Engineer: The target is a bacterial ACT domain-containing protein. Its site combines exposed strands with a largely hydrophobic patch where strands meet a helix, and the binder is a 91-residue minibinder.

Target sequence: MLVKQLSVFLENTPGRLYSVTSVLPENNVKIKALMLADTADFGVLRLIVDEPEKTLRILQENGYAAKITNAIAIEVCDSPFQQMQKILKLLSEKNINVEYMYAFSGETPGTALVVFRVDDLETAMEYLKRKKMTV

Starting binder: GLEVTLLVMKDKEGKDYVAVLISHRGAAFAVPLPEELSDKILKEGKLSDEEIEKFLRDNANVIEFNAFQLGMGKYIPKIYEKIRKALRNFN

The two are predicted to dock like this:
Amino acid sequence: MLVKQLSVFLENTPGRLYSVTSVLPENNVKIKALMLADTADFGVLRLIVDEPEKTLRILQENGYAAKITNAIAIEVCDSPFQQMQKILKLLSEKNINVEYMYAFSGETPGTALVVFRVDDLETAMEYLKRKKMTV
Amino acid sequence: GLEVTLLVMKDKEGKDYVAVLISHRGAAFAVPLPEELSDKILKEGKLSDEEIEKFLRDNANVIEFNAFQLGMGKYIPKIYEKIRKALRNFN
Repeated sequence: MLVKQLSVFLENTPGRLYSVTSVLPENNVKIKALMLADTADFGVLRLIVDEPEKTLRILQENGYAAKITNAIAIEVCDSPFQQMQKILKLLSEKNINVEYMYAFSGETPGTALVVFRVDDLETAMEYLKRKKMTV
Repeated sequence: GLEVTLLVMKDKEGKDYVAVLISHRGAAFAVPLPEELSDKILKEGKLSDEEIEKFLRDNANVIEFNAFQLGMGKYIPKIYEKIRKALRNFN
């Protein structure tokens, strides 16, 4: 399925995560996923939240550079590495690049959703559906 | 080094909620507590061993997948040890 992900671009300074997490509390929004990955010049904070468009407005109003992107989420119950290895093989057959991936907790206890961003979303979704990897 | 801390945040209604933050060097990820466990640890300062093990079982796939994606895979046993310690004694 598709999920909306926020990407927040943070300067590589001390306290950057604390600063953005001080802004988010005003919104009736629970964070489902949070992952911070660092680069040489900046960090990218990736968030899955209940109300992504509302959260985007709040971040922008508070001076953060942020955007929403669509990503693919696949529910996994047992062996996420084995299931993701199958998916990565299928995507490589179509020359689709996976830009990043991470997981967050599913609605059913013990399940996970693996989120990944690809360079060709439509082709990836169509092929994965044909191969019965998504609904 | 590898650190596990409890992150306390507020939602729009002013209600506190708790997430487990795992960090190493410049990378991090968080796993939220379910509402009932979050409320309990904020009120009582700890979870029972049964509650901790259920939280770990319910979130093992998320924790391990994210740890491997961020280069923390060899620390997974230590991550679990530090999560248990943090949830047994929240101050």

Analyst: All structures and binding effects here are computed predictions, not experimental measurements. At the start, the binder's third strand pairs with the backbone of target L34 and L36, while its second helix lies across target F81, M84 and M101 through S105.

Engineer: What does Y17->H do to the binder?

Analyst: It is predicted to make little difference, so tyrosine stays. Y17, on the second strand, only grazes target V29 and I31. Histidine rests against target K30, while the second helix loses contacts with target P109 and S105.

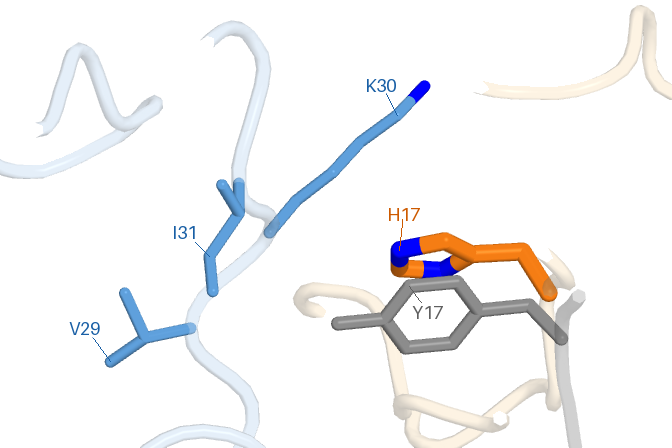
Y17->H near target V29, K30 and I31, with the old side chain gray, the new one orange and target residues blue. Here and below, any dashes link polar atoms that lie close in one sampled model; only those that persist from model to model count as bonds in the text.

Engineer: And A27->N?

Analyst: This is expected to help, and it becomes the best design so far. Alanine on the third strand just brushes target L36, whereas asparagine hydrogen-bonds to the backbone of target D38. That probably extends the attachment along the paired strands.

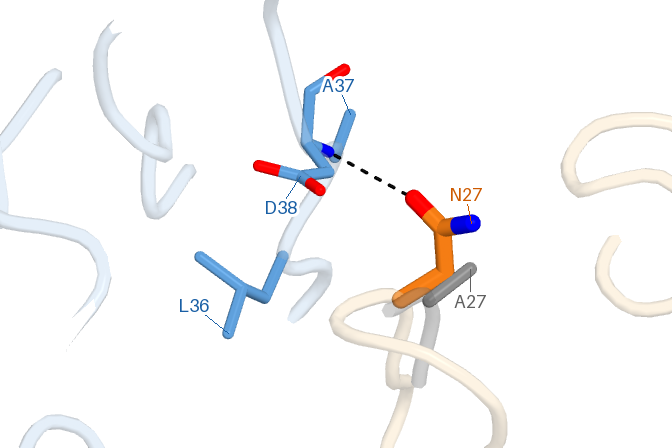
A27->N beside target L36, A37 and D38.

Engineer: What about A28->E + D58->N?

Analyst: The pair is predicted to destabilize the complex greatly and is dropped. E28 keeps the backbone bond to target L36 but presses against target L17 and L36, possibly burying a charge. On the second helix, N58 keeps aspartate's contacts with target P109 and G110. Neither substitution is isolated.

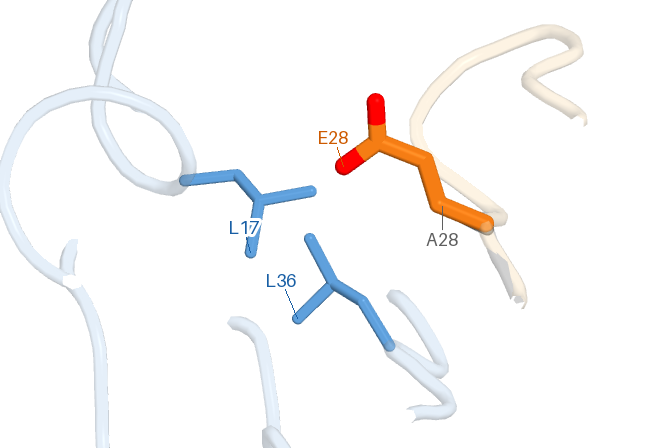
A28->E beside target L17 and L36.

Engineer: How does F29->I fare?

Analyst: It is computed to be highly unfavorable. Phenylalanine on the third strand lies against target M35, and a shorter, branched side chain may replace that ring poorly. The variant cannot be placed reliably, so its contacts are unknown.

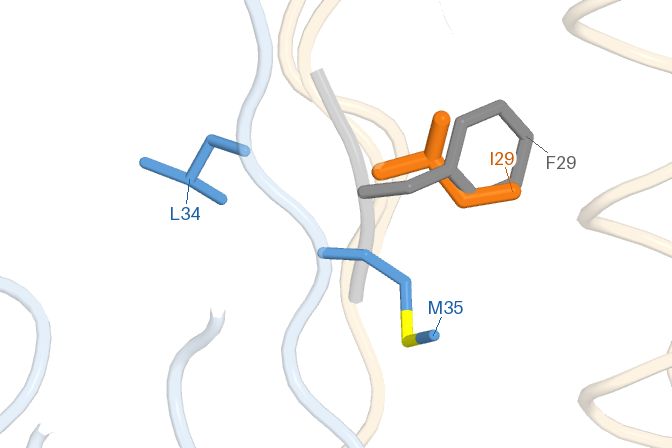
F29->I near target L34 and M35.

Engineer: What happens with N66->Y?

Analyst: That is expected to hurt badly. N66, on the second helix, touches target M35 and A103 and hydrogen-bonds to the latter's backbone. Tyrosine may be too bulky here, though there is no dependable model of this complex.

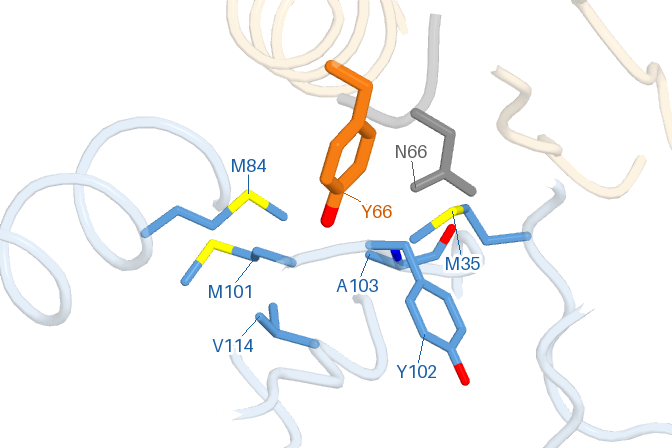
N66->Y among target M35, M101, Y102 and A103.

Engineer: And G26->W?

Analyst: It is predicted to destabilize the complex. This loop position keeps its backbone hydrogen bond to target R16, and tryptophan adds packing against target T13, R16 and D38. Those contacts do not explain the loss; perhaps the turn needs glycine's flexibility.

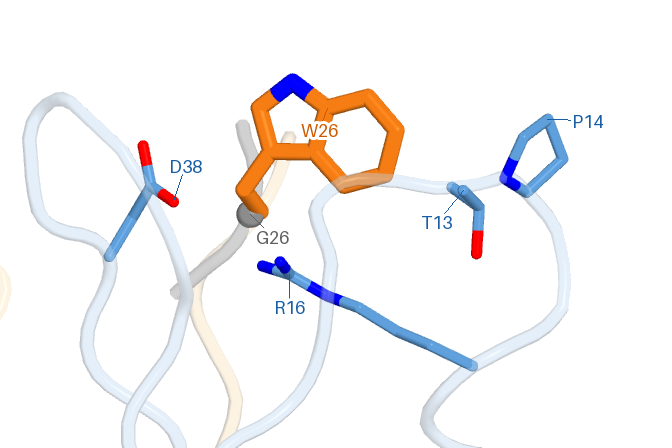
G26->W near target T13, P14, R16 and D38.

Engineer: What does N66->L do?

Analyst: Leucine is computed to be very unfavorable, with no trustworthy bound arrangement. It is close to asparagine in size, but its side chain cannot hydrogen-bond to target A103, suggesting that polarity matters here as well as bulk.

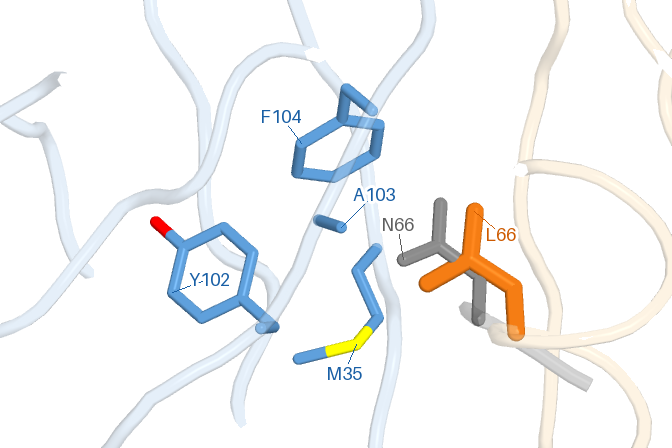
N66->L near target M35, Y102, A103 and F104.

Engineer: How about L7->N?

Analyst: This is expected to hurt considerably. Leucine on the first strand sits against target T21, while asparagine makes no lasting target contact. A polar amide likely removes useful hydrophobic packing and may also weaken the binder's own sheet.

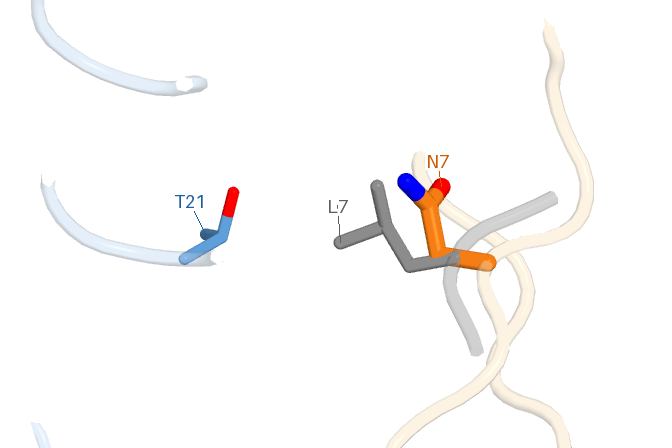
L7->N beside target T21.

Engineer: And F65->M?

Analyst: It is computed to be unfavorable. From the second helix, phenylalanine spans target P80, F81, M84, M101, Y102, A103 and V114. Methionine loses P80, M101 and Y102 from that set, so a broad ring seems to cover the patch better than a flexible chain.

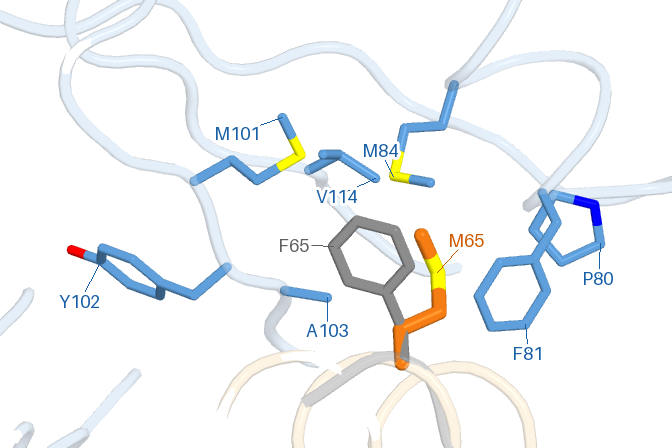
F65->M among target P80, F81, M84, M101, Y102, A103 and V114.

Engineer: What comes of D11->K?

Analyst: Predicted binding is essentially unchanged, and aspartate stays. This first-strand residue trades target K30 for target P25. Nearby, binder M9 gains a contact while binder K10 and Y17 lose theirs, so the shifts may cancel.

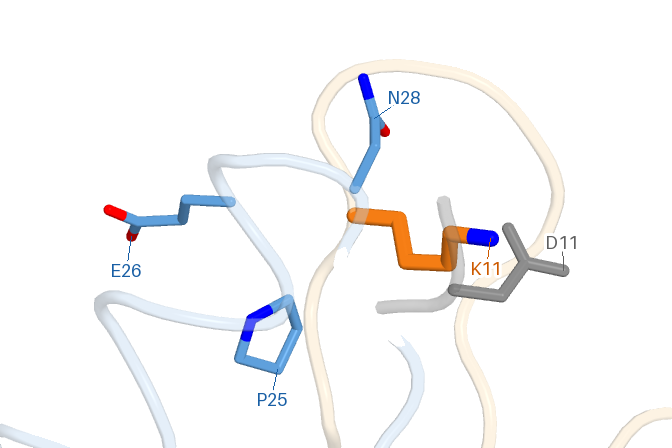
D11->K near target P25, E26 and N28, with the old binder laid onto the new pose.

Engineer: And A30->R?

Analyst: Arginine is predicted to destabilize the complex severely. Alanine on the third strand both nestles against target L34 and pairs with its backbone. The variant's placement is uncertain, but a long, charged side chain plausibly cannot fit where the strands meet.

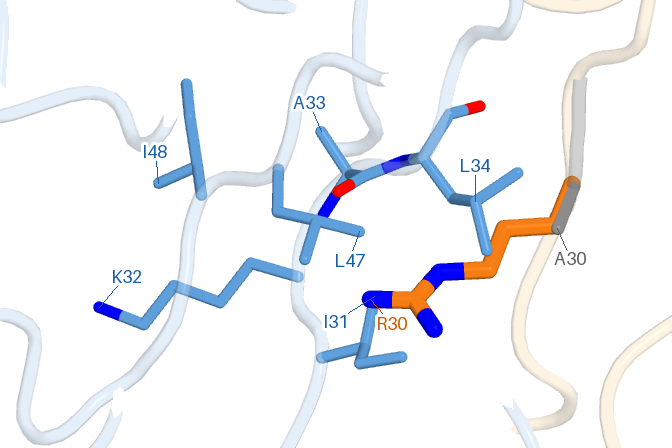
A30->R near target I31, K32, A33 and L34, with the variant laid onto the earlier design's pose.

Engineer: What about A19->L?

Analyst: It is computed to be favorable and joins N27 in the best design so far. Alanine on the second strand has no consistent target contact, while leucine lightly reaches target I31 and L34, and binder M9 loses its contact with I31. Leucine may fill a hydrophobic gap, though such faint contacts explain little.

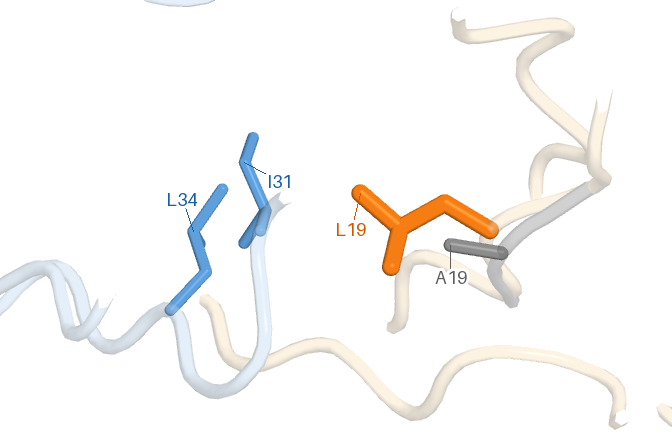
A19->L beside target I31 and L34.

Engineer: How does K12->S + N61->F fare?

Analyst: Together they are predicted to stabilize the complex, and both carry forward. N61 on the second helix touches only target P80; phenylalanine adds target V76, F81, M84, A103, A112 and V114, taking over some packing from binder F65. In a loop, S12 gives up lysine's contact with target E51 and skims target N28, K30 and D50. Burying the ring is a plausible reason, but this variant does not separate the substitutions.

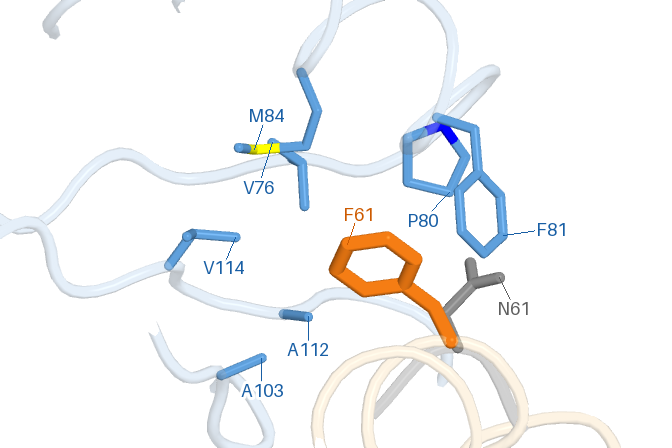
N61->F among target V76, P80, F81, M84, A103, A112 and V114.

Engineer: And Y17->I + A28->V?

Analyst: That combination is expected to hurt. In the best design so far, Y17 leans on target K30 and hydrogen-bonds to the backbone of target I31; isoleucine does neither. V28 keeps the strand pairing and meets target L17 and L36, but binder L21 loses target L17, perhaps through crowding. Either substitution could be responsible.

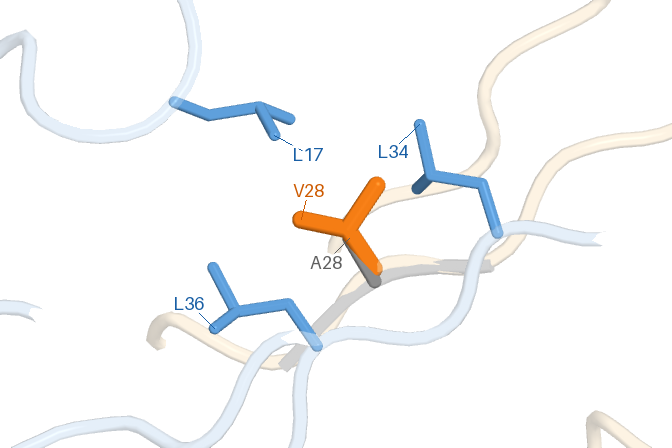
A28->V near target L17, L34 and L36.

Engineer: What about Y17->M + A28->Q?

Analyst: This pair is computed to be strongly unfavorable. M17 loses tyrosine's hydrogen bond and only grazes target K30 and I31. Q28 retains the backbone pairing but sets a polar side chain against target L17 and L36, a likely mismatch, although the blame cannot be divided.

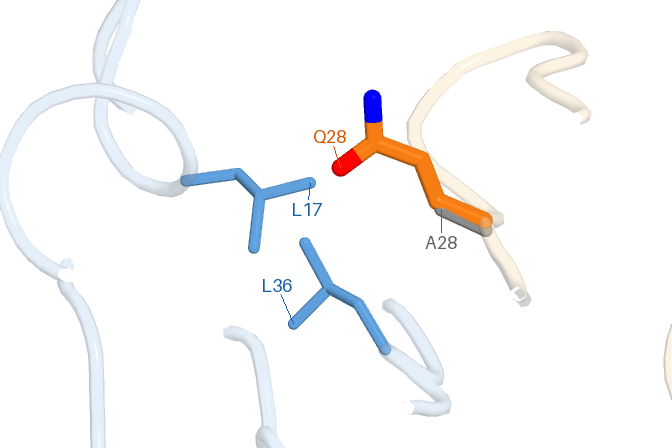
A28->Q beside target L17 and L36.

Engineer: What does F61->L do?

Analyst: It is predicted to destabilize the complex, so phenylalanine stays. Leucine touches only target C77 and P80, giving up most of the hydrophobic pocket. Since this substitution comes alone, it supports a contribution from the ring itself.

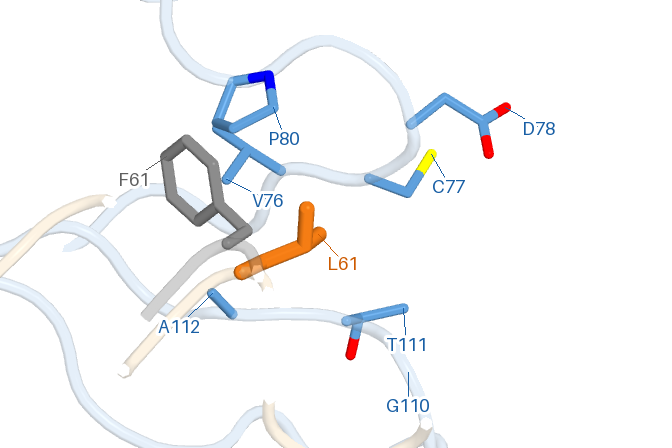
F61->L near target V76, C77, P80 and A112.

Engineer: And D58->E + Y80->F?

Analyst: The expected effect is about neutral, and neither is kept. E58 rests on target P109 and G110 just as aspartate does. Binder position 80, on the third helix, makes no persistent target contact with either ring.

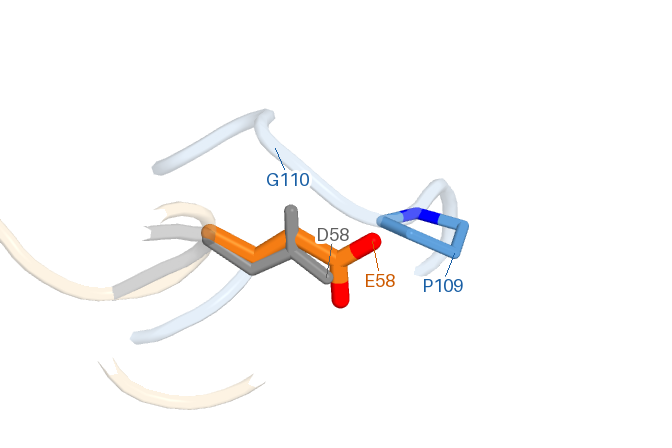
D58->E beside target P109 and G110.

Engineer: How about N66->Y + Q69->F?

Analyst: These are expected to hurt greatly. Y66 keeps a hydrogen bond to the backbone of target A103 and adds target Y102, while F69, on the same helix, retains only a trace of glutamine's contact with target M101. Binder F61 loses target M84 and A103, and binder F65 trades target V114 for A103. The added bulk may unseat the helix.

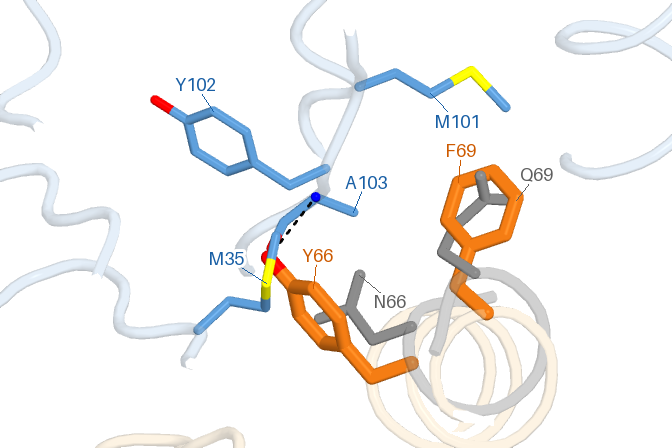
N66->Y + Q69->F near target M35, M101, Y102 and A103.

Engineer: Which design is best overall?

Analyst: The one carrying K12->S + A19->L + A27->N + N61->F, which is computed to be far more favorable than the start.

Final binder: GLEVTLLVMKDSEGKDYVLVLISHRGNAFAVPLPEELSDKILKEGKLSDEEIEKFLRDNAFVIEFNAFQLGMGKYIPKIYEKIRKALRNFN

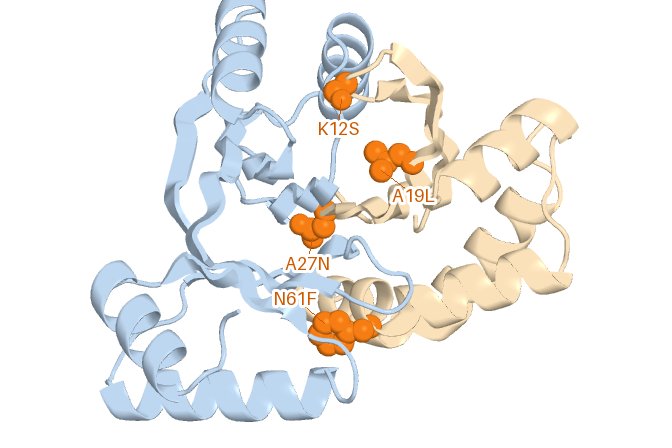
The final complex, with the target pale blue, the binder pale orange and side chains that differ from the start as orange spheres.

Engineer: What does this target want from a binder?

Analyst: The predictions favor a strand paired with target L34 and L36, with small alanines at binder positions 28 and 30, phenylalanine at 29, and N27 bonding to the backbone of target D38. Around that strand they prefer glycine at 26 and leucines at 7 and 19. On the second helix, they favor aromatic F61 and F65 in the target's hydrophobic patch, beside a compact, polar N66 that bonds to the backbone of target A103.

They disfavor arginine at binder position 30, tryptophan at 26, asparagine at 7, leucine or tyrosine at 66, and smaller aliphatic replacements for those three phenylalanines. Larger residues at 28 also look risky, though they appear only alongside other substitutions. Positions 11, 58 and 80 seem to tolerate some change, and extra contact alone does not ensure better predicted binding.